Engineer: The target is a bacterial HicB family antitoxin from a type II toxin-antitoxin system.

Target sequence: MNTLTYKGYCGRFAYDPEADIFHGQVLHLADMITFQGRSIDALKQALADSVEDYLEFCAEEGKTPEKPYSGRFNVRLSPKVHQRIALEAARDGVSLNTWVAQALSKAVARHP

Starting minibinder: SERIRRVRLRLPDGKFLVLEVKKSDDPEQVVEKFREKLKKNNVDENIIKLFIKELRKYLKEMQ

In silico complex, binder last:
Amino acid sequence: MNTLTYKGYCGRFAYDPEADIFHGQVLHLADMITFQGRSIDALKQALADSVEDYLEFCAEEGKTPEKPYSGRFNVRLSPKVHQRIALEAARDGVSLNTWVAQALSKAVARHP
Amino acid sequence: SERIRRVRLRLPDGKFLVLEVKKSDDPEQVVEKFREKLKKNNVDENIIKLFIKELRKYLKEMQ
Repeated sequence: MNTLTYKGYCGRFAYDPEADIFHGQVLHLADMITFQGRSIDALKQALADSVEDYLEFCAEEGKTPEKPYSGRFNVRLSPKVHQRIALEAARDGVSLNTWVAQALSKAVARHP
Repeated sequence: SERIRRVRLRLPDGKFLVLEVKKSDDPEQVVEKFREKLKKNNVDENIIKLFIKELRKYLKEMQ
């Protein structure tokens, strides 16, 4: 997966052989924010510049920037898994939400 | 009222080309306006083709 991040915004990129350039877009926004570069270092700087321009525009217009990740989402689980994690949370003396958040934090730490 | 979305492309000189788009806009008129702006800014033809391809995809997904 070809991704870069800047200030919490995630960009996906690919190489275009006809243009001989890396081209990318910021994910999970209504606006289309693009960035490109002929090296990975240039691409990283282009992402940063594009996000900063977007943020600057939002500030000038009095708009709240879109946040691609709120930290809240819904997940669908089988009833058996739901029961098991509820029991695990109770055994650990924490809420189900806390148990899930800790488990997910550990899972993503294994894949930095 | 109809939501305005913005397409942002960083030019080689560090300036940004921004186009406001709405769901009611004619996609081909949007594409042609943006193509003209890219040509006026001396953007390489292969980069123009790449971006117009991506712009068309974005506009179709808006519809």

Analyst: All structures and binding effects here are computed, not measured.

Engineer: The first trial makes I4R, R8K and Y58F in the binder. What happens?

Analyst: Loop residue I4 has no steady target contact. R8, on strand 1, pairs with the target's backbone, lies against its I33, Y54 and F57, and salt-bridges D53. Y58, on helix 2, touches target M32 and hydrogen-bonds to A30's backbone. The set is predicted to be deleterious and is dropped. Lysine keeps the pairing and salt bridge but loses the hydrophobic contacts, while phenylalanine loses the A30 bond. Either could matter.

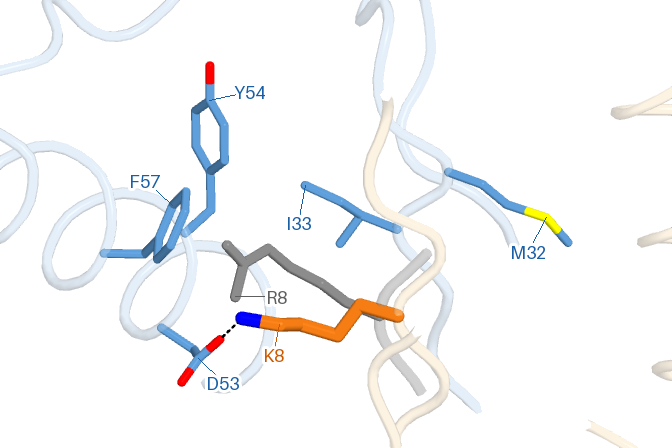
R8K, old side chain gray and new orange, with target I33, D53, Y54 and F57 in blue. Throughout, dashed lines are the polar contacts of just the one model drawn; the text counts only contacts that most of the models share.

Engineer: What about R6P, L9R and F51R?

Analyst: On strand 1, R6's backbone bonds to target D31 and M32, and L9 grazes T34 and Q36. F51, on helix 2, rests against target H23, M32 and T34. The result is a large predicted loss, with no reliable placement of the binder. Proline lacks an amide hydrogen and may break the strand pairing, though the new arginines could also contribute.

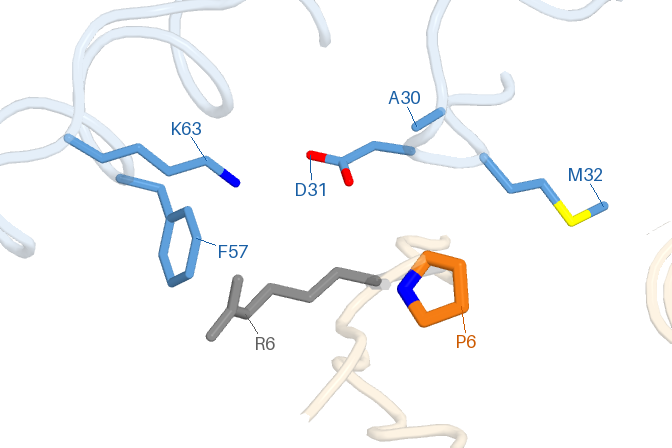
R6P beside target D31, M32 and F57.

Engineer: And R10Q, K39E and F51N?

Analyst: Strand 1's R10 contacts target Q36 and A46 and salt-bridges D49. K39, on helix 1, has no steady partner, and F51 covers target H23, M32 and T34. This set is predicted to be beneficial and becomes the incumbent. Q10 hydrogen-bonds to target T34 and Q36's backbone and touches F35 and A46. N51 makes little contact, but binder L9 now meets target M32 and T34, and binder P12 meets Q36. The strand may fit more closely, though no single replacement can take the credit.

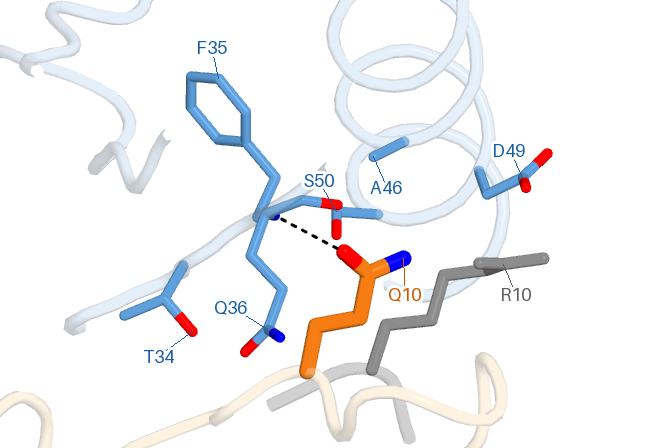
R10Q beside target T34, F35, Q36, A46 and D49.

Engineer: What does N46R do?

Analyst: N46, on helix 2, touches target E18 and A19 and bonds to E18's backbone. The replacement is predicted to be neutral and is not kept. Arginine makes the same contacts, which probably explains the tie.

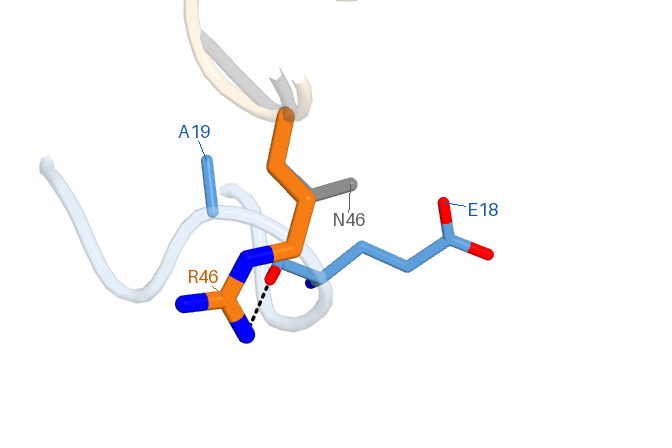
N46R beside target E18 and A19.

Engineer: Suppose N46R comes with I47L and Y58F?

Analyst: N46 and Y58 bond to the target's backbone at E18 and A30, while helix 2's I47 only brushes the surface around target I21 and Q36. The combination is predicted to be harmful. L47 touches Q36, but both hydrogen bonds disappear, a plausible cause.

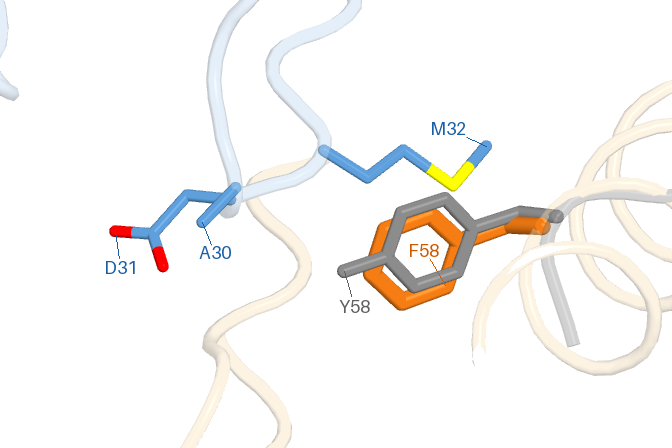
Y58F beside target A30, D31 and M32.

Engineer: How about E20I, Q29A and Y58F?

Analyst: E20, on strand 2, and Q29, on helix 1, lack steady target contacts, whereas Y58 meets target A30, D31 and M32. This trial is a predicted loss. I20 and A29 stay off the interface and F58 cannot bond to A30, so suspicion falls on Y58F.

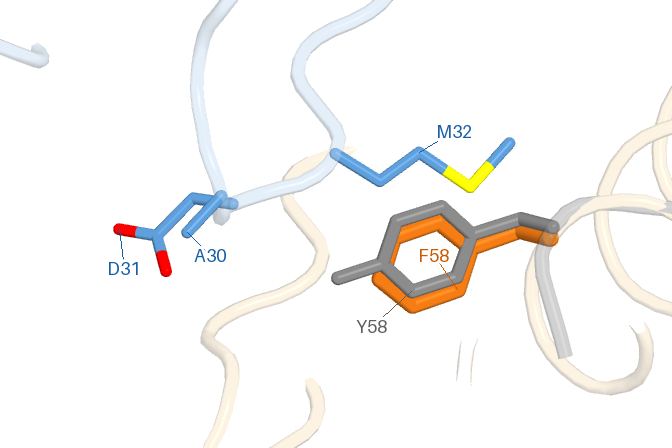
Y58F with target A30, D31 and M32.

Engineer: And Y58F alone?

Analyst: That removes just the hydroxyl from the ring lying by target A30, D31 and M32, and is predicted to be deleterious. The ring still touches M32, but the A30 bond and D31 contact go. Every Y58F variant so far lacks that bond, which suggests the hydroxyl anchors this end of the helix.

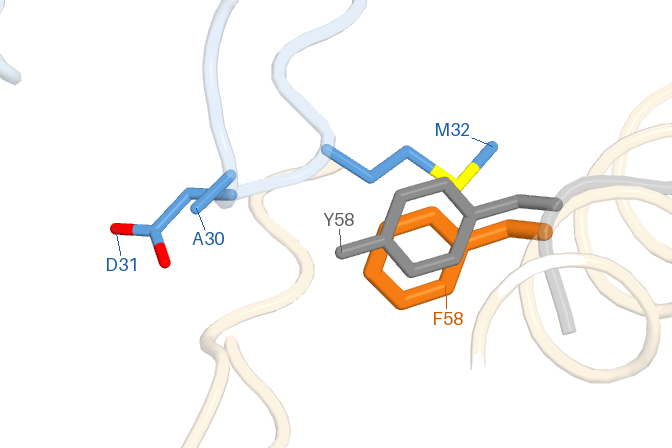
Y58F near target A30, D31 and M32.

Engineer: What follows from Q10N, I47L and Y58F?

Analyst: Q10 engages target T34, F35, Q36 and A46, I47 skims the surface, and Y58 bonds to target A30. Together the replacements are predicted to be harmful. The shorter N10 hydrogen-bonds to target Q36, A46 and S50 but leaves F35, and L47 reaches target I21. The A30 bond is again missing, so Y58F may be explanation enough.

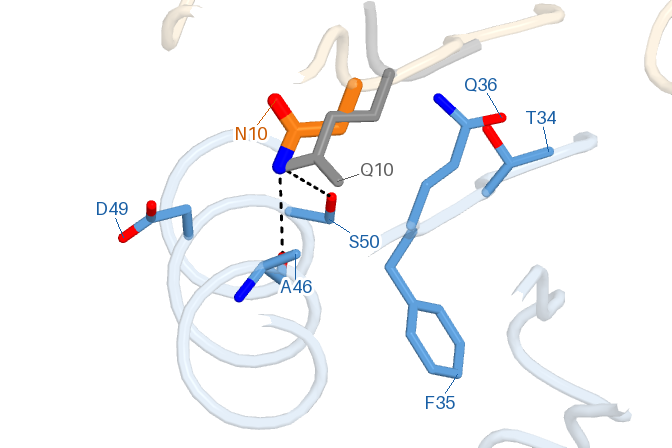
Q10N beside target F35, Q36, A46 and S50.

Engineer: What about N41K?

Analyst: N41 sits on helix 1 without a lasting target contact. Lysine is predicted to be harmless, presumably because it makes none either. The incumbent stays.

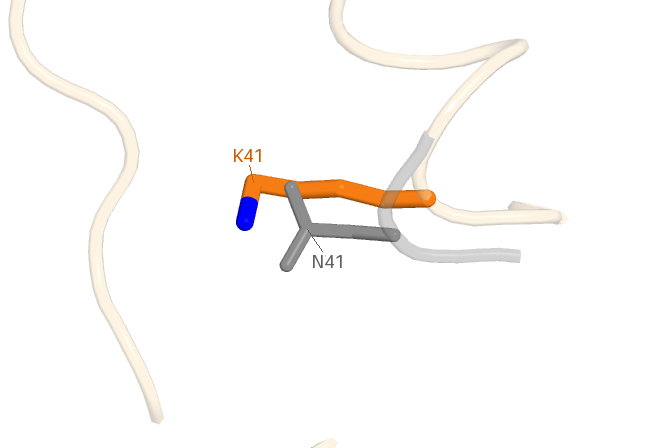
N41K, with no target residue near enough to draw.

Engineer: And E54S?

Analyst: E54, on helix 2, leans on target H23 and hydrogen-bonds to Q25. Serine is predicted to be neutral and is not adopted. It scarcely reaches H23 and loses the Q25 bond, so that bond seems to contribute little.

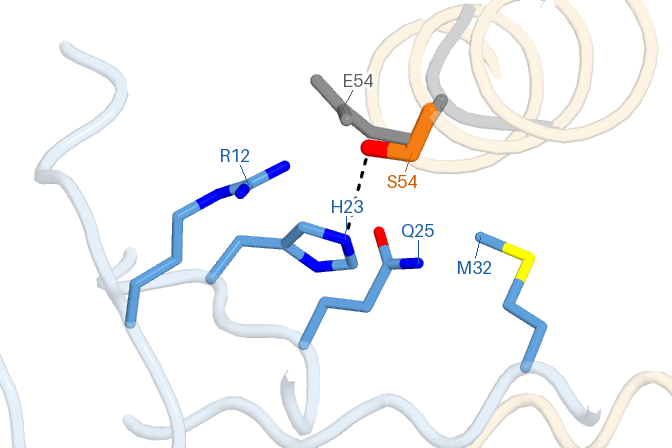
E54S beside target R12, H23, Q25 and M32.

Engineer: How does V7K fare?

Analyst: V7, on strand 1, sits against target M32. The replacement is predicted to be strongly deleterious. Lysine still touches M32, but binder R8 loses target I33, and binder L9 loses M32 and T34. A long, charged side chain probably disturbs a hydrophobic cluster that suits compact, strand-favoring valine.

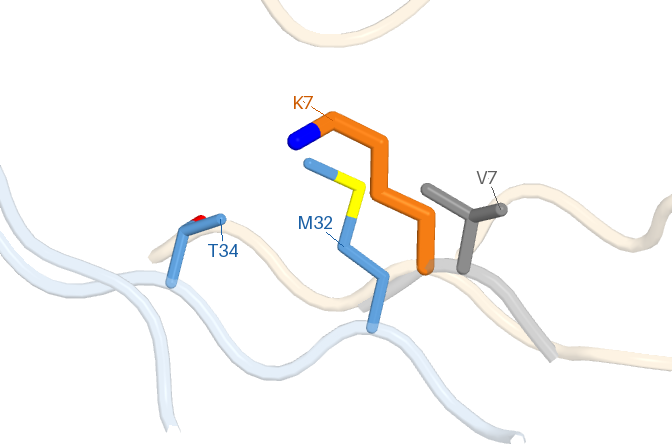
V7K beside target M32 and T34.

Engineer: What does F16K do?

Analyst: F16, on strand 2, lies across S50 and D53 of a target helix. Lysine brings a predicted loss. It salt-bridges D53 but gives up S50, and an exposed ion pair may be worth less than the ring's broad contact.

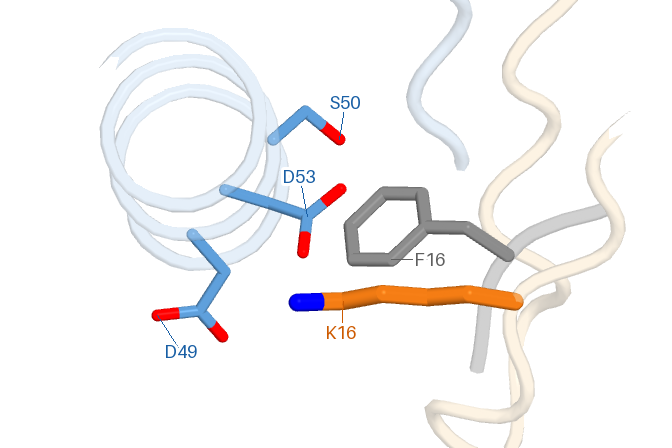
F16K beside target D49, S50 and D53.

Engineer: How about R8Y, P12H and N46H?

Analyst: R8 spans target I33, Y54 and F57 and salt-bridges D53. Loop residue P12 touches target Q36, and N46 bonds to target E18. The set is predicted to be harmful. Tyrosine retains the strand pairing and hydrophobic contacts but not the salt bridge, H12 leaves Q36, and H46 loses the hydrogen bond. Any of these could be responsible.

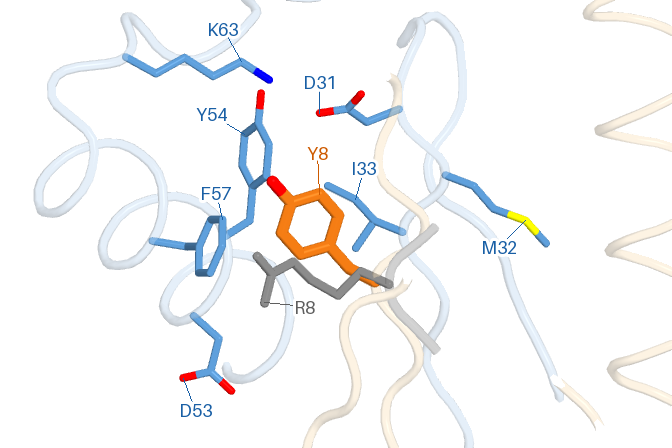
R8Y beside target I33, D53, Y54 and F57.

Engineer: And F16D?

Analyst: This puts an acid in place of the ring covering target S50 and D53, and the predicted loss is large. Aspartate forfeits those contacts and sits near the negative D53. Repulsion on top of losing the ring would explain why it fares worse than lysine.

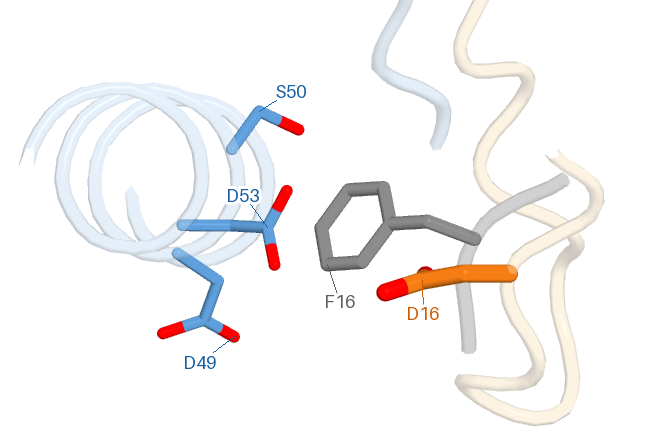
F16D beside target D49, S50 and D53.

Engineer: What happens with L50Y?

Analyst: L50, on helix 2, fits against target D16 and H23. Tyrosine is predicted to be deleterious. It keeps H23 but loses D16, and binder L9 parts from target M32 and T34. The bulkier ring may shift how the binder sits.

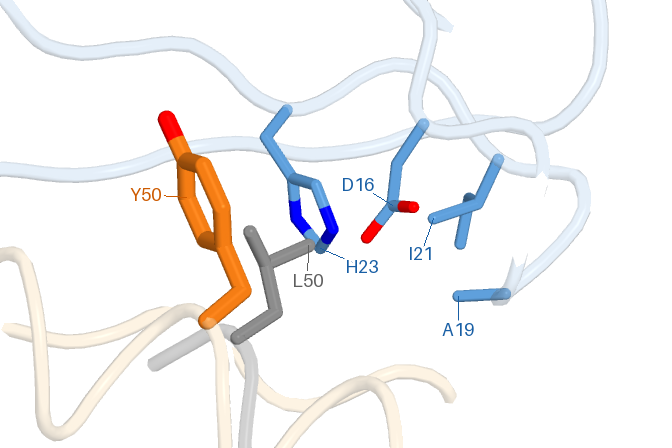
L50Y beside target D16, A19, I21 and H23.

Engineer: And F34M?

Analyst: F34, on helix 1, makes no steady target contact. Methionine is predicted to be helpful and joins the incumbent. It has no steady contact either, so the interface does not explain the gain.

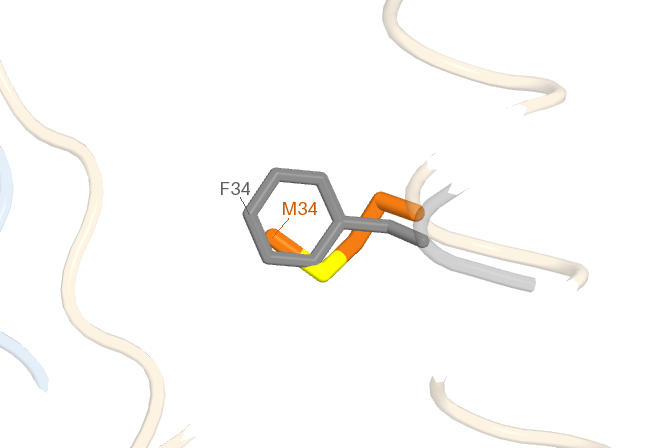
F34M, with no target residue near enough to draw.

Engineer: Which design comes out best overall?

Analyst: The one carrying R10Q, F34M, K39E and F51N, a predicted gain over the start. Its interface is confidently modelled, with binder N51 now hydrogen-bonding to target H23.

Final sequence: SERIRRVRLQLPDGKFLVLEVKKSDDPEQVVEKMREKLEKNNVDENIIKLNIKELRKYLKEMQ

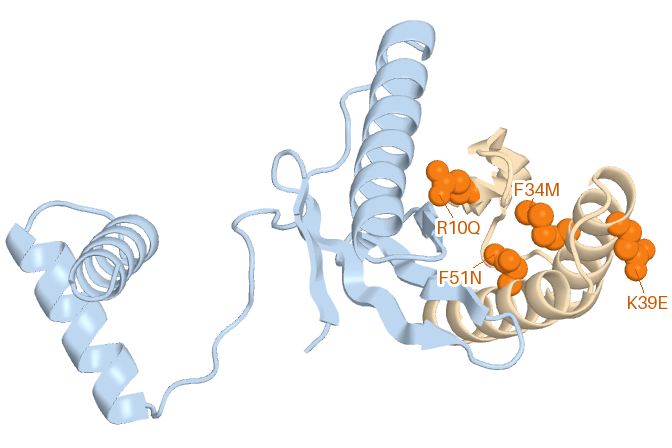
The final complex, target pale blue and binder pale orange, with side chains changed from the start as orange spheres.

Engineer: What does this target want from a binder?

Analyst: The predictions favor a strand whose positions 6 and 8 pair with the backbone of target M32 and T34. Along it they prefer hydrophobic valine at 7 and, judging from combined replacements, arginine at 8, which reaches both D53 and the target's I33, Y54 and F57 patch. Glutamine at 10 and asparagine at 51 are supported only as a set with K39E. Elsewhere they favor phenylalanine at 16 against the target helix, leucine at 50 by target D16 and H23, tyrosine at 58 bonding to target A30, and methionine at 34 off the interface.

Binder positions 41, 46 and 54 each tolerate the single replacement tried. The predictions argue against lysine at 7, charge at 16 (especially negative), tyrosine at 50, losing the hydroxyl at 58 and, less certainly, proline in the pairing strand.